# Engineering a nanobody against an Immunity 53 family protein

Target, an Immunity 53 family protein from Fibrella: MNELQSTLQWISDWFKVNCDGDWEHENQIMIQTISNPGWLLTVDLSDTTLENIEREETFDNSETDWYFYTISEKKFTGSGDLSKLPSLLYAFQENALLSQE

Starting nanobody, numbered sequentially along the chain: QVQLVESGGGLVQAGGSLRLSCAVSGRTYGILLAGWFRQAPGKEREFVATIDLVDGRTLYADSVKGRFTISRDTAKNMVFLQMNSLKIEDTALYYCAVDRAVLTDTPDRPSRYKYWGQGTQVTVSS

Predicted structure:
């Protein structure tokens, strides 16, 4: 299983662990394109190990090589150029793993 | 490095209309939130309107709801504020602000916005 495939499986398992019959009706993981062009990844973090985390990361090399993410207000929100969807997923996974230690 | 330049302010009679423009330049990729704020002499800077550039959702201060409209032109990196039915109490220095914050629950807070213009004066006379 390659690194991206493993991360996607981990994210699915993370979501499943947080399900309790109610939580999954009000909390979502969303992936969408944005007009920059680019990707936006959002993850609702209420009642998870990440809910009180405050973090900001920036990377800005050029208009075709950039990403930003923030954990705040019980949300992970990240955006990046069209090549950065895996990077955003890895960033979410890394923060979630650190929060479980 | 993001620069904002407001224009379109001026003197207008009560009941009239103005359209403010904000040109956004520099490293504009990833800007997902835009707003307008205003400051009258002797008062705190106050929220006017904001637009989430991902889903187009808008929020307005109660004092301007129904009279003002925020919009954008994504291709030109422009943000606009259409102000109708202007009142004397709308007199203020109007600021454009943008940020890379996404889907925030508090888009009406000035502290959310990293980048600000210098402002354009709107004066409403009787």
């Amino acid at each position: 299983m390659n690194e991206l495939q493993s991360t996607l499986q981990w994210i699915s398992d993370w979501f499943k662990v947080n399900c309790d019959g109610d939580w999954e009706h009000e909390n979502q993981i969303m992936i969408q394109t944005i007009s920059n062009p680019g990707w936006l990844l959002t993850v609702d973090l209420s009642d998870t190990t990440l809910e009180n985390i405050e973090r900001e990361e920036t990377f800005d090399n050029s208009e075709t090589d950039w990403y930003f993410y923030t954990i705040s207000e019980k949300k992970f929100t990240g955006s990046g150029d069209l090549s950065k969807l895996p990077s955003l997923l890895y960033a979410f996974q890394e923060n979630a793993l650190l929060s479980q230690e | 490095q993001v620069q904002l330049v407001e224009s379109g302010g001026g003197l207008v009679q009560a009941g009239g209309s103005l359209r403010l423009s904000c040109a956004v330049s520099g490293r504009t990729y990833g800007i997902l939130l835009a707003g307008w704020f205003r400051q009258a002499p002797g008062k705190e800077r106050e929220f006017v309107a904001t637009i989430d550039l991902v889903d187009g959702r808008t929020l307005y201060a109660d004092s301007v709801k129904g009279r003002f409209t925020i919009s954008r032109d994504t291709a030109k990196n422009m943000v606009f504020l259409q102000m109708n039915s202007l009142k004397i109490e709308d007199t203020a220095l109007y600021y454009c602000a943008v940020d890379r914050a996404v889907l925030t629950d508090t888009p009406d807070r000035p502290s959310r916005y990293k980048y600000w213009g210098q402002g354009t004066q709107v004066t409403v006379s009787s």

All structures and effects on binding described here are computed estimates, presumably reasonable but not measured.

## 1. I31L+R100H+T104R

The nanobody mutant I31L+R100H+T104R is a much poorer predicted binder than the starting design, which remains the reference. Position 31 still grazes target N36, and H100 rests on target F68 as arginine did. The losses lie in CDR3: R104 drops the threonine's hydrogen bond to target E73, L103 leaves target T42, and D105 loses its salt bridge to target K75. No single swap can be blamed.

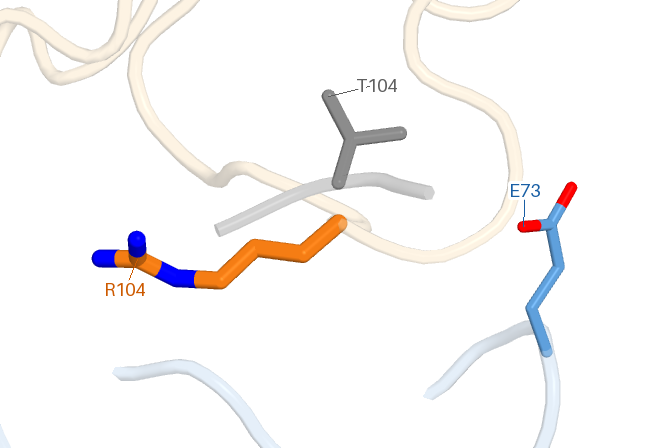
T104R beside target E73, with the old side chain gray, the new one orange and the target residue blue. Throughout, dashed lines are the polar contacts of just the one model drawn; the text counts only contacts that most of the models share.

## 2. R100Y+R112I

For R100Y+R112I, the predicted effect is strongly negative. In the reference, these CDR3 arginines lie against target F68 and pair with target E73, respectively. Isoleucine cannot form that salt bridge, but the mutant has no reliable placement on the target, so the cause is uncertain.

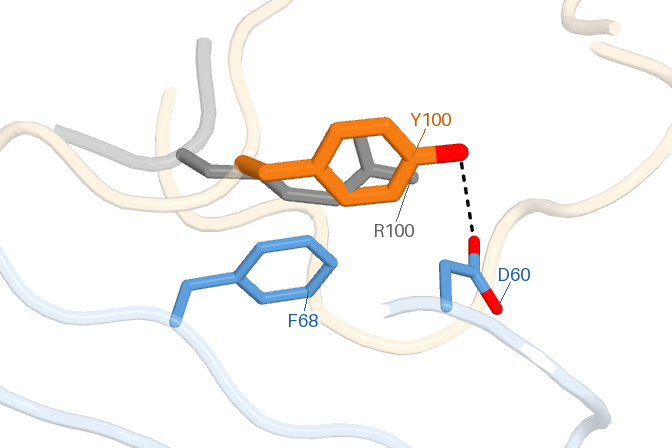
R100Y with target D60 and F68.

## 3. R100H+D105T

R100H+D105T is predicted to bind more weakly. H100 stays on target F68, while T105 keeps the backbone hydrogen bond to target E73 and replaces a like-charge approach with further hydrogen bonding. However, the salt bridge to target K75 disappears, as does the contact of L103 with target T42. These losses may outweigh the gain.

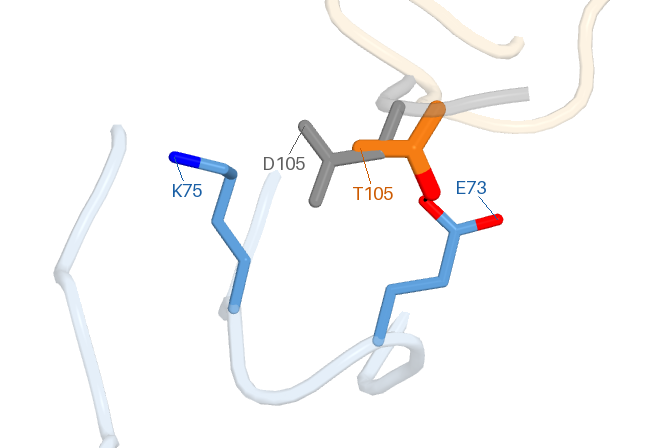
D105T with target E73 and K75.

## 4. R100K+T104L

R100K+T104L is expected to reduce affinity. Lysine preserves both the positive charge and the contact with target F68. Leucine lies against target E73 but cannot hydrogen-bond to it as threonine did, plausibly a poor trade beside a carboxylate. The contacts with target T42 and K75 are lost again.

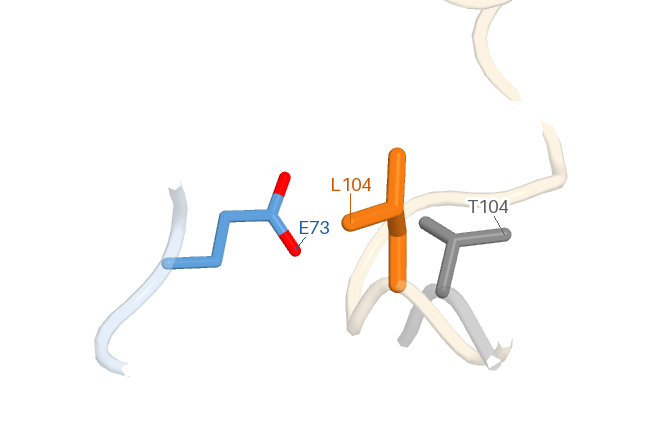
T104L beside target E73.

## 5. Y29F+D105Q

Y29F+D105Q is a poorer predicted binder. In CDR1, Y29 hydrogen-bonds to target D60 and nestles among target D60, S62, E63 and W66. Phenylalanine, lacking the hydroxyl, retains only target E63 and W66. Q105 keeps the backbone bond to target E73 but loses the salt bridge to target K75. Either swap could be responsible.

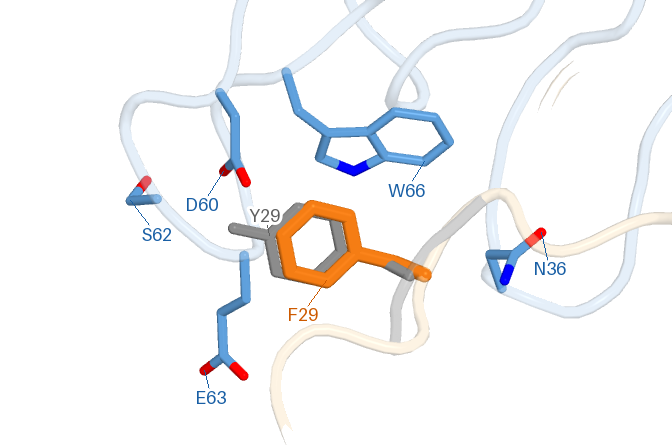
Y29F among target N36, D60, S62, E63 and W66.

## 6. I31L+L32T+T106S

I31L+L32T+T106S is predicted to bind far more weakly. In the reference, I31 skims target N36, L32 meets target I34, and T106 hydrogen-bonds to target E73. A small polar residue at 32 may suit its hydrophobic neighbor poorly, though the mutant's complex is too uncertain to show this.

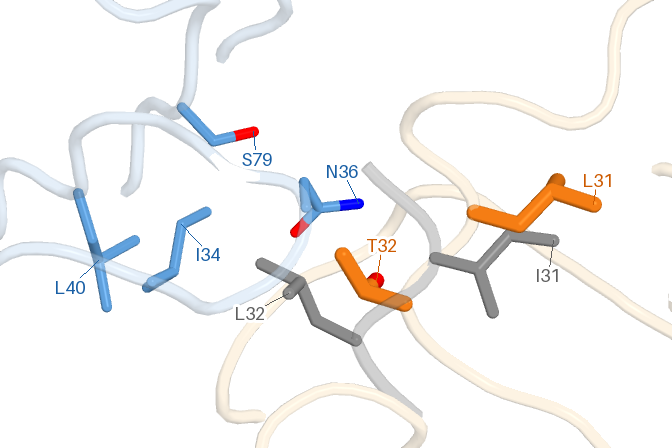
L32T and I31L with target I34, N36, L40 and S79.

## 7. Y29W+R100H+T106S

Y29W+R100H+T106S is a better predicted binder and becomes the reference. W29 keeps the tyrosine's packing partners and its hydrogen bond to target D60; unlike phenylalanine, tryptophan has a donor in its ring. H100 stays on target F68, and S106 bonds to target E73 through backbone.

Elsewhere, R27 gains hydrogen bonds to the backbone of target D60 and N61, and V54 in CDR2 reaches target I34. These gains may explain the result, although no swap is isolated. The contacts with target T42 and K75 vanish here too, so neither appears essential.

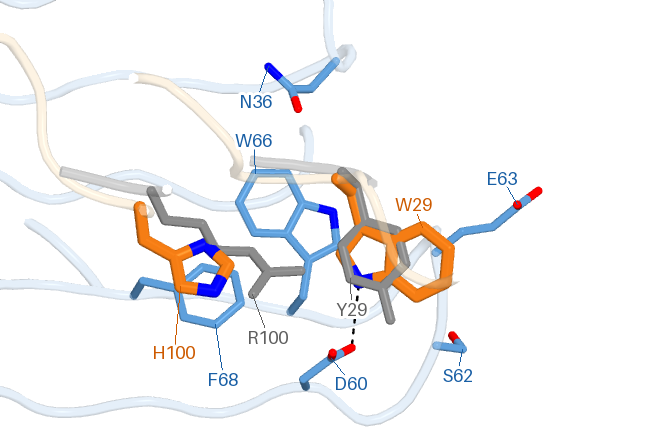
Y29W and R100H with target N36, D60, S62, E63, W66 and F68.

## 8. R27V+L32S

R27V+L32S is expected to reduce affinity sharply. Valine cannot reproduce the salt bridge of R27 to target D60 or its side chain's hydrogen bonding, while serine removes a leucine lying loosely near target I34 and L40. Both losses are plausible causes, but no dependable complex emerges.

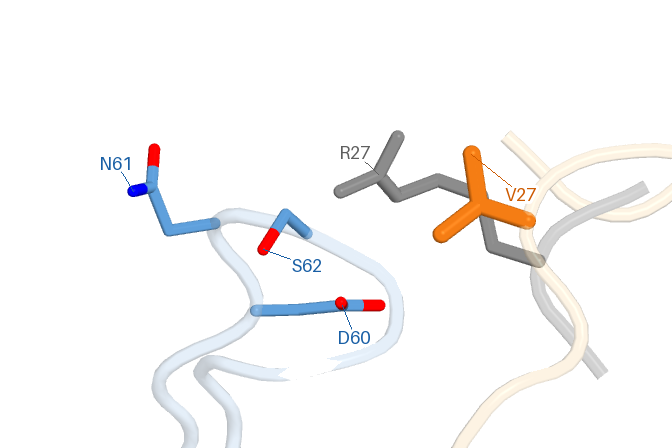
R27V with target D60, N61 and S62.

## 9. T104R+P107A

The predicted effect of T104R+P107A is positive, and both swaps enter the reference. R104 only brushes target E73, to which threonine was hydrogen-bonded, and position 107 makes no lasting contact before or after. Around them, L103 settles on target E73, S106 adds a hydrogen bond to it and D105 draws near its charge, while V102 loses its packing on target L40 and T77.

Removing proline may let CDR3 readjust. Since T104R also appears in mutant 1, the accompanying swaps evidently matter.

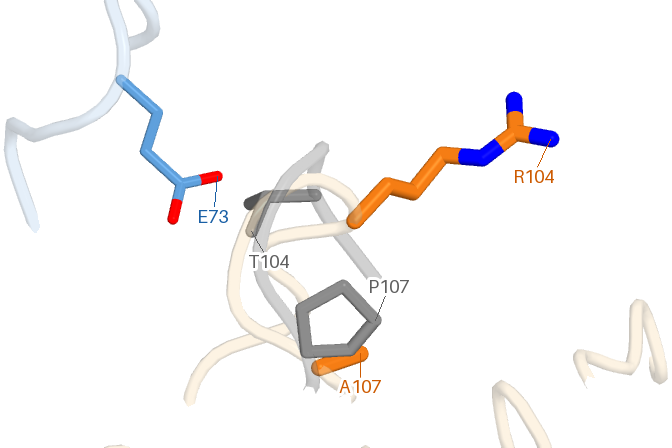
T104R and P107A with target E73.

## 10. L32S+S106N

L32S+S106N is a far poorer predicted binder. The swaps alter the serine that hydrogen-bonds to target E73 and the leucine near target I34 and L40; the new contacts cannot be assigned with confidence. Together with mutants 6 and 8, this suggests that a small polar residue at 32 is unfavorable, although it is never tested alone.

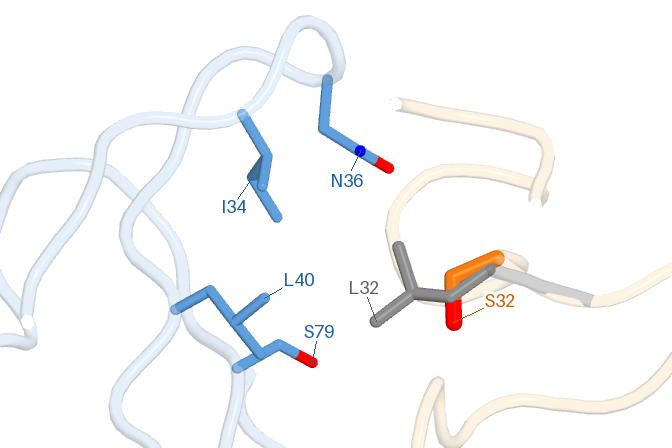
L32S, laid onto the reference pose, with target I34, N36, L40 and S79.

## 11. D105Y+S106R

With D105Y+S106R, the nanobody is predicted to bind much more weakly. D105 and S106 both form backbone hydrogen bonds with target E73. Arginine might seem a natural partner for that glutamate, but bulky side chains may prevent such a close approach. Without a trustworthy pose, this remains conjecture.

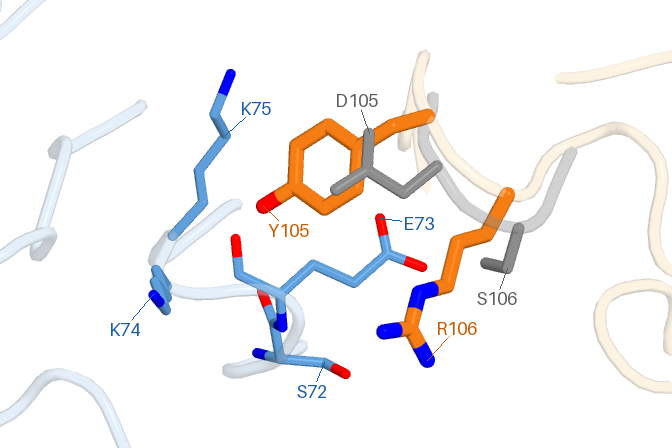
D105Y and S106R, laid onto the reference pose, with target S72, E73, K74 and K75.

## 12. W29Y+H100N+R112K

W29Y+H100N+R112K has a negative predicted effect. Y29 keeps the tryptophan's partners and adds a backbone bond to target N36, N100 still meets target F68, and K112 remains peripheral. V102 regains target L40 and T77, and R104 replaces L103 against target E73. The contacts do not explain the decline, though smaller side chains at 29 and 100 may cover the target's aromatic rings less well.

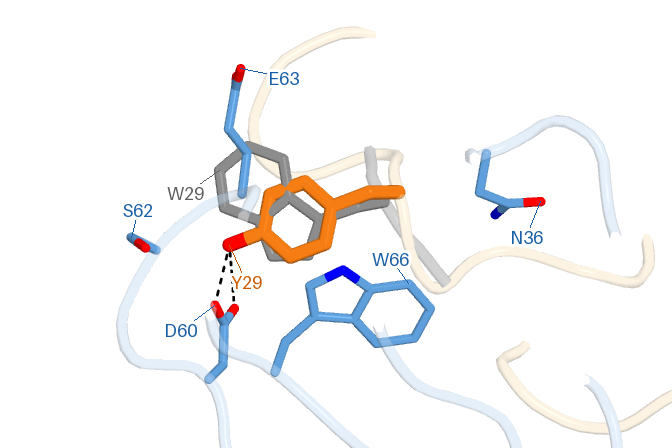
W29Y among target N36, D60, S62, E63 and W66.

## 13. H100R+D105T

H100R+D105T is expected to reduce affinity. R100 keeps the contact with target F68, R112 regains its salt bridge to target E73, and T105 removes a like charge beside that glutamate. Threonine also hydrogen-bonds to it, but the aspartate's backbone bond and packing are gone. As in mutant 3, relieving the apparent repulsion does not pay, perhaps because aspartate helps shape the loop.

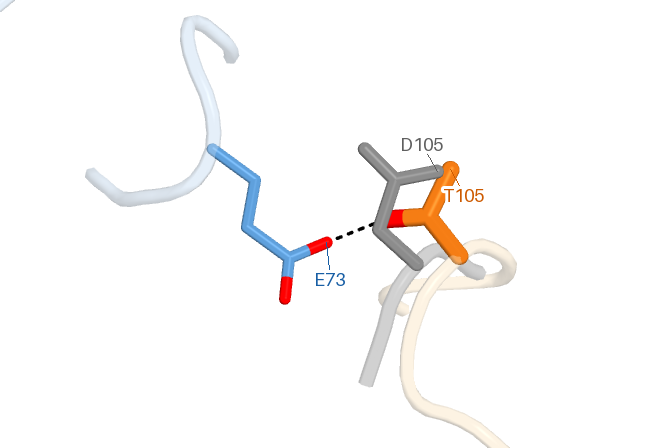
D105T beside target E73.

## 14. V102A+R112K

V102A+R112K is predicted to bind more tightly and is carried forward as the reference. Alanine, like valine, only grazes target T77, and lysine gives up the arginine's faint contacts with target E56 and T70. R104 takes over from L103 against target E73, but that also happens in mutant 12. The contacts therefore offer no clear explanation, and the benefit may be indirect.

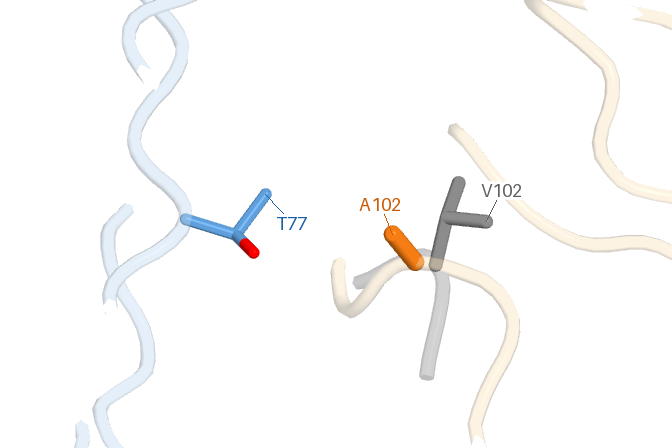
V102A beside target T77.

## 15. R27K+V54A+A101P

The predicted effect of R27K+V54A+A101P is strongly negative. Lysine keeps the charge that pairs with target D60 but lacks arginine's broad hydrogen-bonding group. Alanine offers less surface than valine to target I34 and L40, and proline restricts the CDR3 backbone near target T70. Any of these could contribute, and the mutant's position on the target is unresolved.

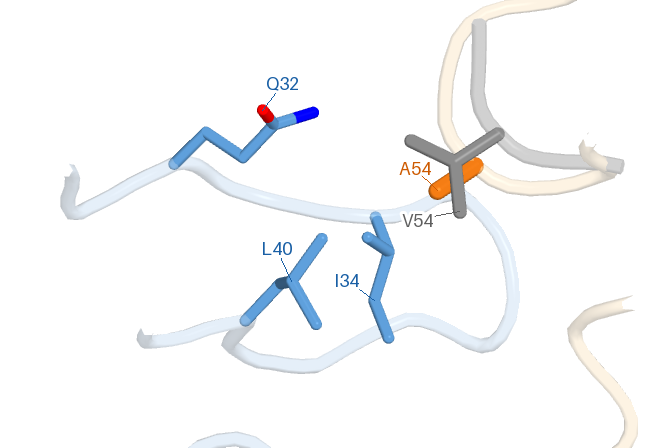
V54A with target Q32, I34 and L40.

## 16. G30A+H100R+D105T

G30A+H100R+D105T is a much poorer predicted binder. In the reference, G30 and D105 make backbone hydrogen bonds to target N36 and E73, respectively, and H100 covers target F68. The mutant yields no convincing pose. H100R+D105T does less harm in mutant 13, which casts suspicion on G30A, although the reference has changed since then.

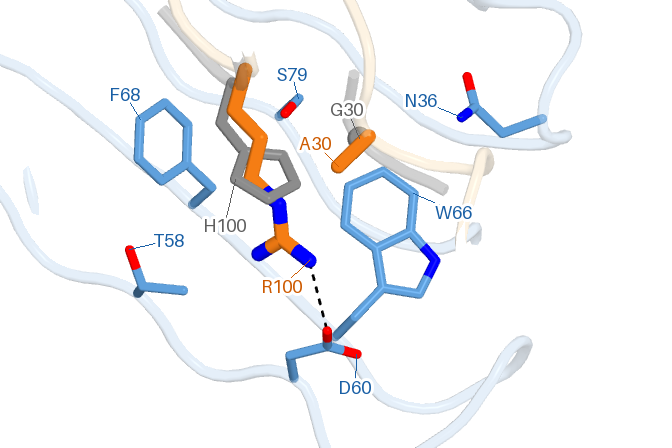
G30A and H100R with target N36, T58, D60, W66, F68 and S79.

## 17. W29Y+D105W+S106R

W29Y+D105W+S106R is expected to reduce affinity greatly. Its contacts are uncertain, but tyrosine at 29 fits against target D60 and W66 in earlier designs. The likelier cause is bulk at 105 and 106, where CDR3 hugs target E73, echoing mutant 11.

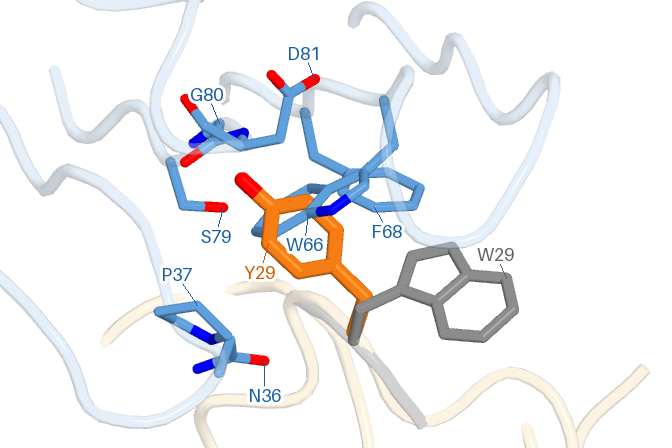
W29Y, laid onto the reference pose, with target N36, P37, W66, F68, S79, G80 and D81.

## 18. R27Y+D105M

R27Y+D105M is predicted to bind far more weakly. Y27 has no stable partner, whereas arginine held target D60 and N61. The nanobody also docks differently, with the backbone bond at 105 now going to target D60 instead of target E73. The original residues may therefore help to set its orientation.

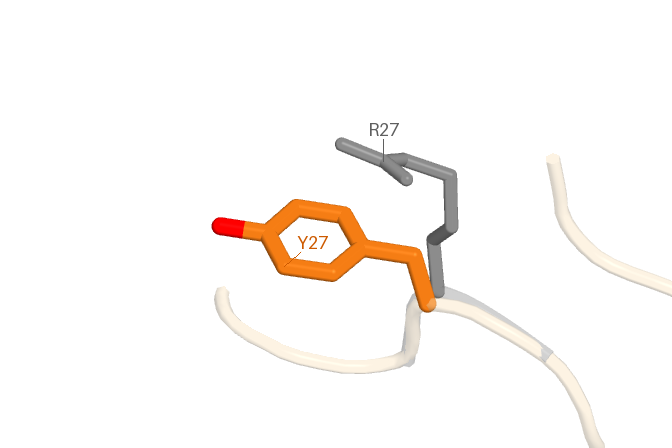
R27Y, with the reference nanobody laid onto the mutant's pose and no target residue close enough to draw.

## 19. W29Y+G30A

W29Y+G30A is a far poorer predicted binder, and the reference stands. Y29 retains the tryptophan's contacts, but the backbone bond to target N36 shifts from position 30 to 29, and A30 presses on target W66. A101 gains contact with target F68, while R27 loses its bond to the backbone of target D60. Together with mutant 16, this suggests that even an added methyl group at 30 disturbs CDR1.

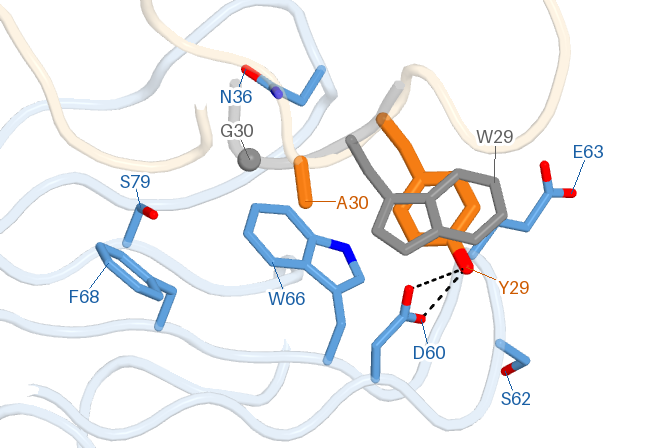
W29Y and G30A with target N36, D60, S62, E63, W66, F68 and S79.

## What the target wants from a binder

The best design is mutant 14, a far better predicted binder than the start, with a confidently modelled interface. It carries Y29W+R100H+V102A+T104R+T106S+P107A+R112K.

Final nanobody: QVQLVESGGGLVQAGGSLRLSCAVSGRTWGILLAGWFRQAPGKEREFVATIDLVDGRTLYADSVKGRFTISRDTAKNMVFLQMNSLKIEDTALYYCAVDHAALRDSADRPSKYKYWGQGTQVTVSS

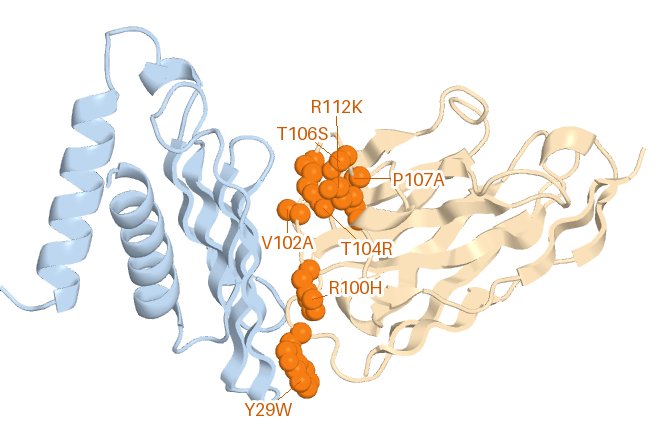
The final complex, with the target pale blue, the nanobody pale orange and side chains that differ from the start as orange spheres.

In CDR1, the predictions favor arginine at 27 to engage target D60 and N61, and an aromatic hydrogen-bond donor at 29, preferably tryptophan, to bond with target D60 and cover target S62, E63 and W66. Glycine at 30 supplies a backbone bond to target N36. The hydrophobic residues on the target's strands, I34, L40 and F68, are met by valine at 54 and histidine at 100, with leucine at 32 nearby.

Around target E73, the favored CDR3 has arginine at 104 for packing and compact aspartate and serine at 105 and 106 for hydrogen bonding. A102, A107 and K112 accompany predicted gains while making little or no contact.

The predictions argue against replacing R27, G30 or D105, putting a small polar residue at 32, or adding bulk at 106. Because every mutant combines swaps, each of these preferences is an inference from the combinations tried.